The target was an acetyltransferase from Halobacteriovorax marinus.

Target sequence: MIIKGQKLSEVDHKTLENLKALDRAQFPFPWSEKSWEQAQLVDEYIVFYNVDVTCFCLFLMSPLEKLAHLLKITVSQSDRGKGLGKELLRSAFVQFRVQGFERSILEVETLNAPAIALYERCGFKKIHLHKKFYSNGADAHIMEIYL

Starting nanobody, numbered sequentially like the target: EVQLLESGGGLVQAGDSLRLSCAASGRTSRILQTGWFRQAPGKEREFVAAINLIGDNTYYADSVKGRFTISRDNAKNTVYLQMNSLKPEDTAIYYCAAARFPYYNPEAFRENVDYWGQGTQVTVSS

This is the structural model for those sequences.
């Protein structure tokens, strides 16, 4: 599978519409049109996706801290169970290491066992528990990997 | 270093509107949560409103809900607080606050503010 990685601000219109469509299809609370537009104004957003846009992950990069913050990862329902989430993250980390980034972090709801399992298989480790992190009062693990 | 600079405070009459601005400068790419707190004379600093970096999550203190609106313009690195139907009890110094993680409730945000602004005075006369 070929994974492409690029600044969100540089993604062509057709690819962007496909990313938005996948976001809407996979999440109960997808980003709004305004949220996507705002993210395109920030050069630190990097997105990785396959050619057919059946999976993607989105990072916010902090060059001064050499840090990649994973914000979103999704795989279409029809493509789940094929290791695409792990493949997205591995492709991203290869690029980030070449670019001199040193670590990646994420937040995940403590009850999201499938996502936590994916992140652990990719080498992320739990480093902190933020109580009442989400608006509904749910807790989050902060997970980290050194690249 | 991150610097937060508030502006837009002043003296207004009850029922008036006012818009505060918080301009961020420095290493702003790591700011994932921005919001407003306020402090009336002799009282503790209290939460007012918060918005995440993308702007898709906002939340408010009960005392201002329906009257205040938080928004942002990432091209200007600026967060706004639109304050409508102002009351004398809204009189306070308003502080911009920022954090390096996206906190989605007031308790978590209050406890984990990384950067504070200098404050701007809002005075609402009857």
């Amino acid at each position: 599978m070929i994974i492409k990685g690029q600044k969100l601000s540089e993604v062509d219109h057709k690819t962007l519409e496909n990313l938005k469509a996948l976001d809407r299809a996979q999440f109960p609370f997808p980003w709004s049109e305004k949220s996507w537009e705002q993210a395109q104004l920030v050069d630190e957003y990097i997105v990785f996706y396959n050619v057919d846009v059946t999976c993607f992950c989105l990072f916010l990069m902090s060059p001064l801290e050499k840090l990649a913050h994973l914000l979103k990862i999704t795989v279409s329902q029809s493509d789940r169970g094929k290791g695409l989430g792990k493949e997205l993250l591995r492709s991203a980390f290869v690029q980030f290491r070449v670019q001199g980034f040193e670590r990646s972090i994420l937040e995940v709801e403590t009850l999201n066992a499938p996502a936590i399992a994916l992140y652990e298989r990719c080498g992320f480790k739990k480093i902190h528990l933020h109580k009442k992190f989400y608006s509904n009062g749910a807790d989050a693990h902060i997970m980290e990997i050194y690249l | 270093e991150v610097q937060l600079l508030e502006s837009g405070g002043g003296l207004v009459q009850a029922g008036d509107s006012l818009r505060l601005s918080c301009a961020a400068s420095g290493r702003t790419s790591r700011i994932l949560q921005t919001g407003w707190f306020r402090q009336a004379p002799g009282k503790e600093r209290e939460f007012v409103a918060a918005i995440n970096l993308i702007g898709d999550n906002t939340y408010y203190a009960d005392s201002v809900k329906g009257r205040f609106t938080i928004s942002r313009d990432n091209a200007k690195n600026t967060v706004y607080l639109q304050m409508n139907s102002l009351k004398p009890e809204d009189t306070a110094i308003y502080y911009c606050a920022a954090a390096r993680f996206p906190y989605y409730n007031p308790e978590a945000f209050r406890e984990n503010v990384d950067y504070w602004g200098q404050g701007t005075q809002v005075t609402v006369s009857s």

Every structure and every effect on binding described here was predicted by computation, not measured.

The first step, Q33T, was a keeper, predicted to bind the target better. The starting nanobody had no reliable pose, whereas this variant had one. T33, in CDR1, made no lasting contact with the target, so any benefit was probably indirect. The variant became the baseline.

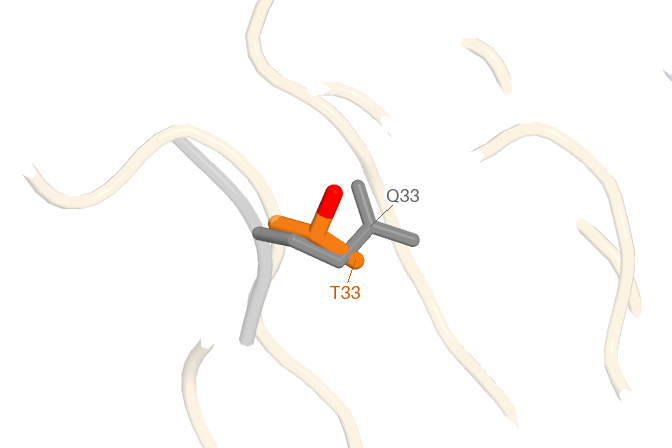
Q33T, with no target residue near enough to draw; close-ups show the old side chain in gray, the new in orange and target residues in blue. Each close-up shows one of several predicted models, with close polar atoms joined by dashes; a bond that most other predictions lack is treated as absent in the text.

With S29T+F101R+P102I+Y103E, predicted affinity worsened sharply, and no dependable pose remained. In the baseline, CDR1's S29 had hydrogen-bonded to target S62, while CDR3's F101, P102 and Y103 all rested on target F133. Replacing two aromatic rings with charges plausibly disrupted that cluster, though no single mutation could be blamed.

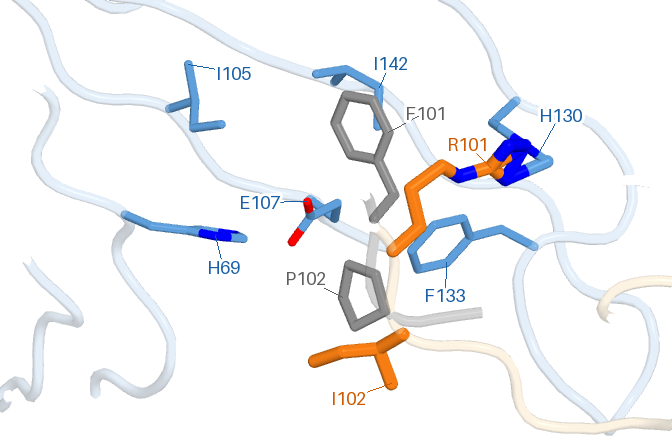
F101R and P102I beside target H69, I105, E107, H130, F133 and I142.

When R30T was applied in CDR1, modelled binding weakened. The long arginine had lain against target S62, E65 and L67, but threonine reached only E65. The shorter side chain apparently covered too little of this patch.

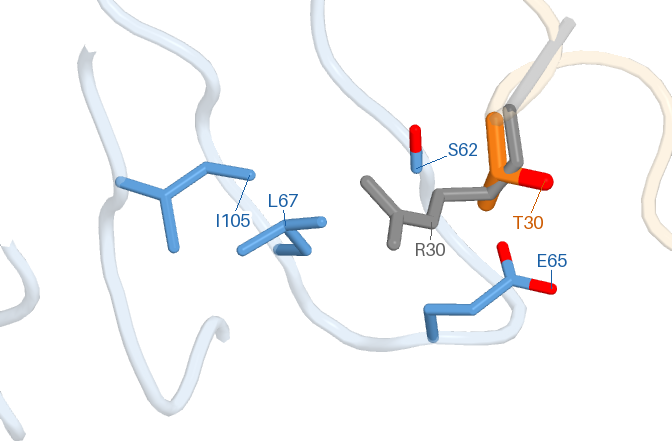
R30T beside target S62, E65, L67 and I105.

The E107D variant, in the binder's CDR3, showed essentially unchanged predicted binding. Both acids formed a salt bridge with target K132, suggesting that either length could serve. The baseline stayed as it was.

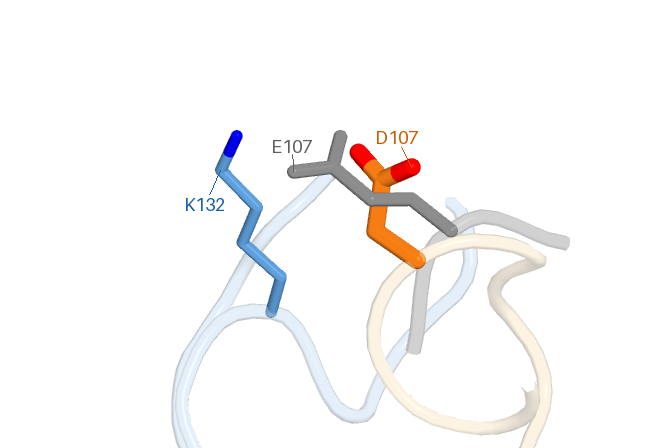
Binder mutation E107D beside target K132.

I54L+G55T+F101Y+E107D was kept as the new baseline, with better predicted binding. In CDR2, L54 retained the contact with target L71, added W31 and made a backbone hydrogen bond to S35, as binder G55 had done before. T55 only grazed the target. In CDR3, Y101 exchanged target I105 for H130, and D107 lost the salt bridge to target K132. The fuller hydrophobic contact of L54 may have helped, but the mutations were not separated.

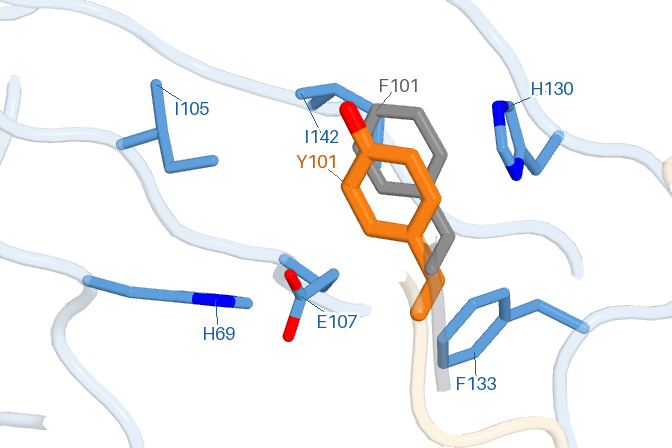
F101Y beside target H69, I105, E107, H130, F133 and I142.

Next came Y101F, and predicted affinity improved. The restored phenylalanine kept tyrosine's contacts with target E107, H130, F133 and I142 and added H69 and I105. Without the hydroxyl, the ring seemed to fit this partly hydrophobic site better. CDR2 also gained backbone hydrogen bonds to target S32 and S35. The reversion was carried forward.

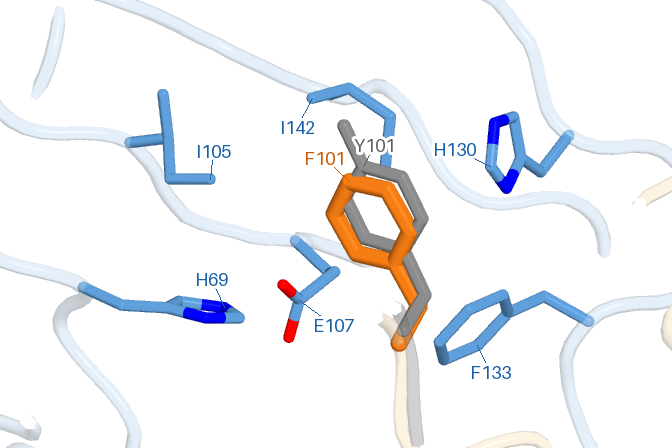
Y101F beside target H69, I105, E107, H130, F133 and I142.

With A108G in CDR3, modelled binding strengthened. Alanine had only brushed target K131, K132 and F133, whereas glycine formed a backbone-to-backbone hydrogen bond with K132. Removing the methyl group probably let the loop approach or bend as that bond required. G108 joined the baseline.

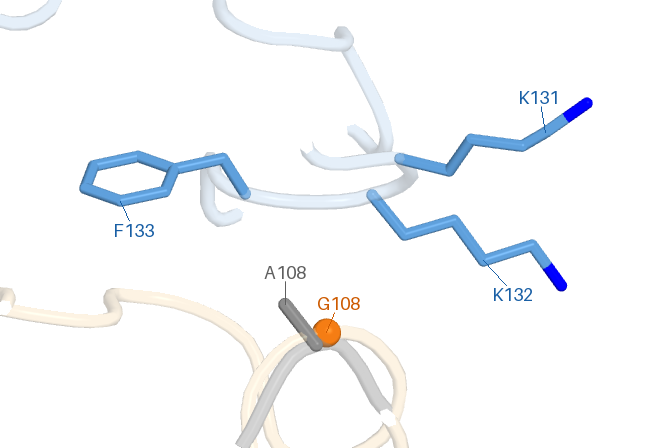
A108G beside target K131, K132 and F133.

The I31V+T55S+D107E+R110T variant showed about the same predicted binding and was not kept. Binder positions 31 and 110 had no persistent target contact before or after, and either acid at 107 paired with target K132. S55 lost threonine's packing on target F29, and CDR2 shed hydrogen bonds to S32 and S35. A new salt bridge from binder R27 to target E65 may have offset this.

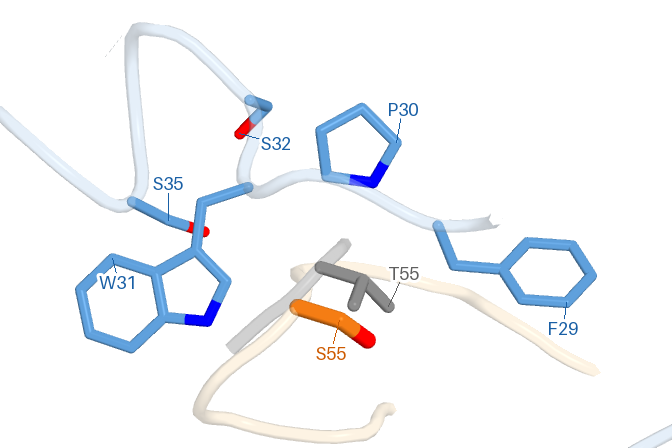
T55S beside target F29, P30, W31, S32 and S35.

S29V brought no clear gain or loss in predicted binding. By now the serine merely skimmed target E44 and L60, and valine made no stable contact, so the position seemed peripheral. Binder S29 stayed.

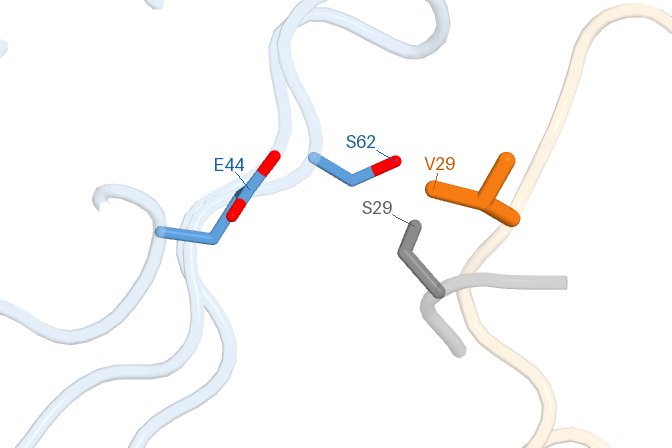
S29V beside target E44 and S62.

After R30K+T55N+F101Y+N112L, predicted affinity fell steeply and the pose became unreliable. The baseline had set R30 against target S62 and E65, T55 against F29, F101 in its broad site and N112 against H130. Tyrosine had already fared worse than phenylalanine at 101, but with all three CDRs altered, the cause remained uncertain.

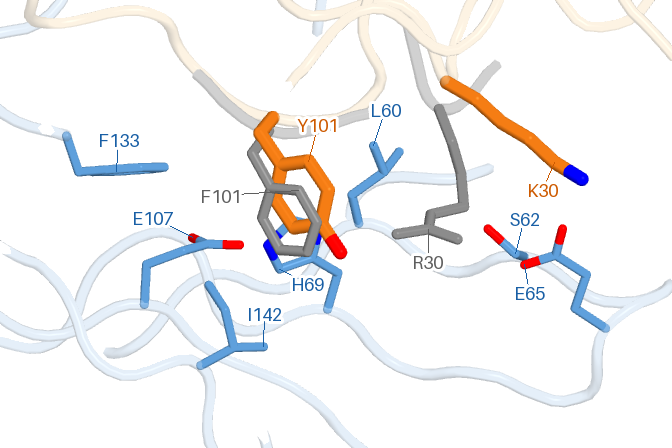
F101Y and R30K beside target L60, S62, E65, H69, E107, F133 and I142.

When P102T was applied in CDR3, modelled binding weakened greatly. Proline had packed against target F133, while threonine made only glancing contact with it and with target E107. Proline also restricts the backbone, so it may have held the neighbouring aromatic residues in place.

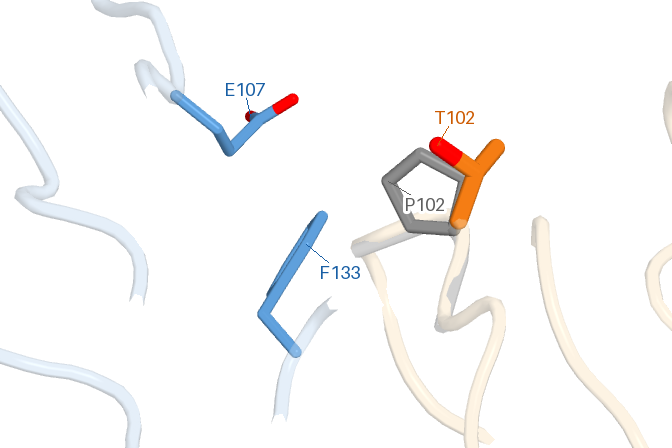
P102T beside target E107 and F133.

The S29T+F101Y+Y104R+G108N variant showed much poorer predicted binding. T29 remained at the fringe, and Y101 lost target I142. In CDR3, R104 gave up tyrosine's packing on target F133 and its backbone bond with S135. N108 bonded to the backbone of target K131 instead of K132, and binder D107 lost its salt bridge. Together these changes probably loosened the loop's hold.

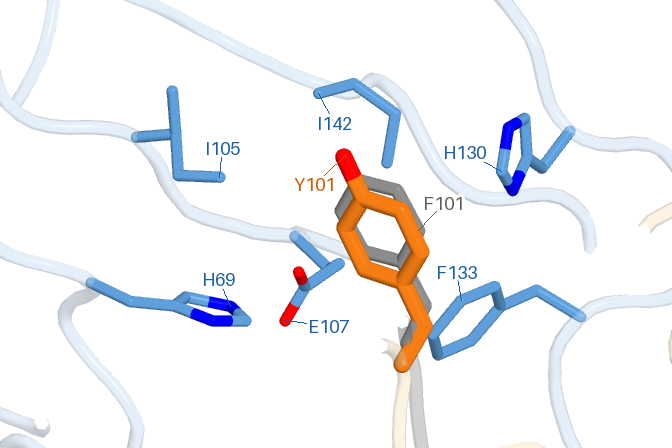
F101Y beside target H69, I105, E107, H130, F133 and I142.

R30W was neither a clear gain nor a loss in predicted binding. Tryptophan packed on target S62 and E65 and hydrogen-bonded to S62. Arginine's salt bridge to E65 disappeared, but binder R100 formed one instead. A charge at 30 thus seemed dispensable here, although the baseline retained R30.

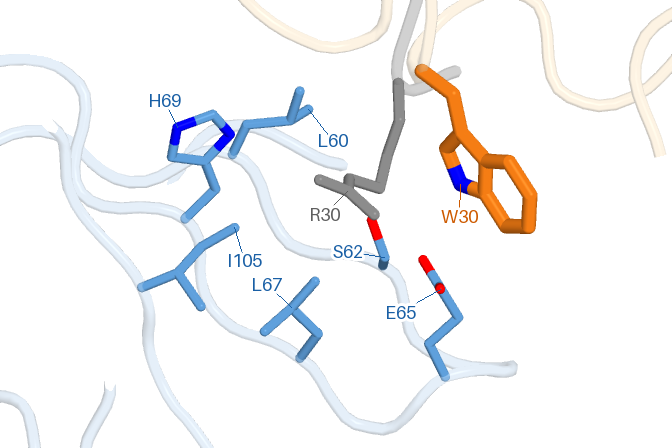
R30W beside target L60, S62, E65, L67, H69 and I105.

For T34M, predicted affinity improved. Neither side chain at this CDR1 position touched the target consistently, and the contacts did not explain the gain. Methionine might have supported the loops from within the nanobody. It entered the baseline.

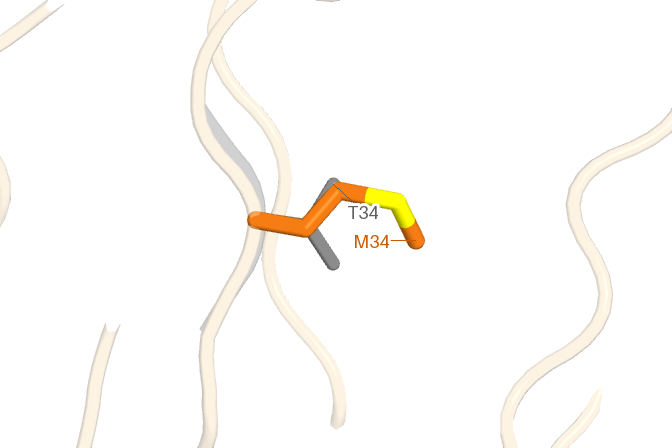
T34M, with no target residue near enough to draw.

With L54Y in CDR2, modelled binding became far weaker. Tyrosine still touched target W31 and L71 but lost leucine's backbone hydrogen bond with S32. Binder D56 also lost its packing on target S32, and framework R72 its bond with K34. The larger ring probably pushed the loop out of position.

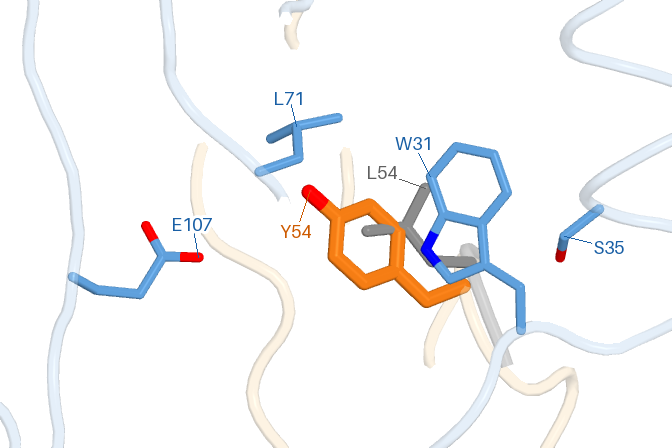
L54Y beside target W31, S35, L71 and E107.

The L54I+R100Q+F101R+Y103Q variant showed greatly reduced predicted binding, with no trustworthy pose. R100 had been marginal, but L54 had sat on target W31 and L71, F101 had filled its site, and Y103 had packed on target F133 and hydrogen-bonded to H130. As in the second step, losing both rings was a plausible but unproven cause.

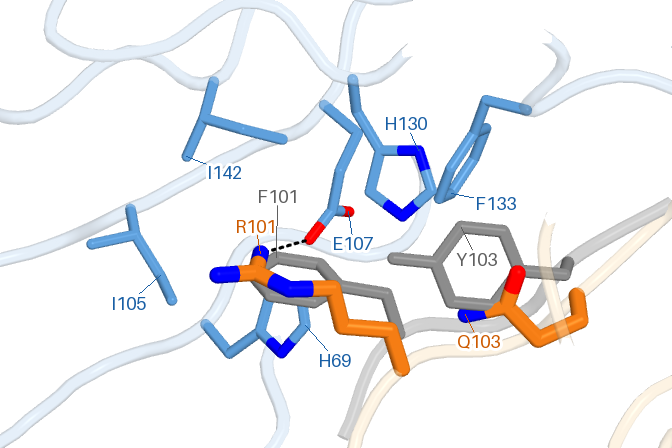
F101R and Y103Q beside target H69, I105, E107, H130, F133 and I142.

R30Y was dropped, being predicted to bind worse. Tyrosine lay on target L60 and S62 but lost E65 and L67, and a salt bridge from binder R100 to E65 did not make up the difference. Arginine and tryptophan had each spanned both S62 and E65, while threonine and tyrosine each missed one, suggesting that this reach mattered.

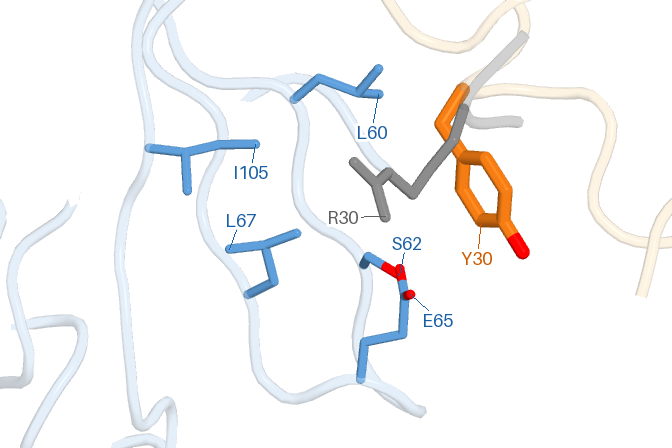
R30Y beside target L60, S62, E65, L67 and I105.

For P102L, predicted affinity worsened, though less than with threonine. Leucine only grazed target L71 and F133, and binder L54 lost its packing on L71. Hydrophobicity alone apparently could not replace proline's compact, rigid ring.

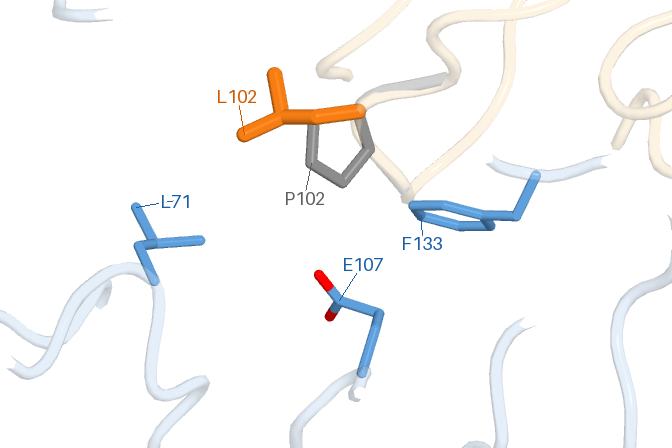
P102L beside target L71, E107 and F133.

The best design carried Q33T+T34M+I54L+G55T+E107D+A108G. It was predicted to bind far better than the starting nanobody, and its interface was modelled with confidence.

Final sequence: EVQLLESGGGLVQAGDSLRLSCAASGRTSRILTMGWFRQAPGKEREFVAAINLLTDNTYYADSVKGRFTISRDNAKNTVYLQMNSLKPEDTAIYYCAAARFPYYNPDGFRENVDYWGQGTQVTVSS

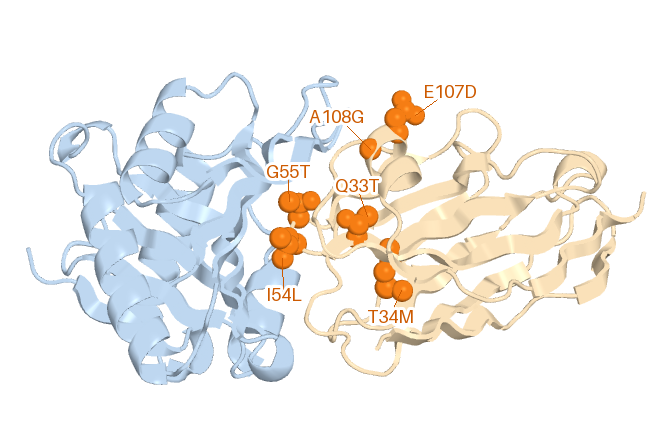
The final complex, with the target in pale blue, the binder in pale orange and side chains that differ from the start as orange spheres.

Overall, the predictions favored a CDR3 built around target F133. They preferred phenylalanine at binder 101, against target H69, I105, E107, H130, F133 and I142, followed by proline at 102. Tyrosines at 103 and 104 also packed on F133, though neither was tested alone. Glycine at binder 108 allowed a backbone bond with target K132, and either acid at 107 could pair with that lysine.

In CDR2, the models favored leucine at 54 against target W31 and L71, with the backbone bonded to S32 and S35. In CDR1, position 30 did best with a side chain spanning target S62 and E65, either arginine or tryptophan. T33 and M34 helped without lasting target contact.

The predictions argued against tyrosine at binder 30, 54 or 101, threonine at 30, and threonine or leucine at 102. Every combination that put a charged residue in place of a CDR3 aromatic at 101, 103 or 104 also fared far worse.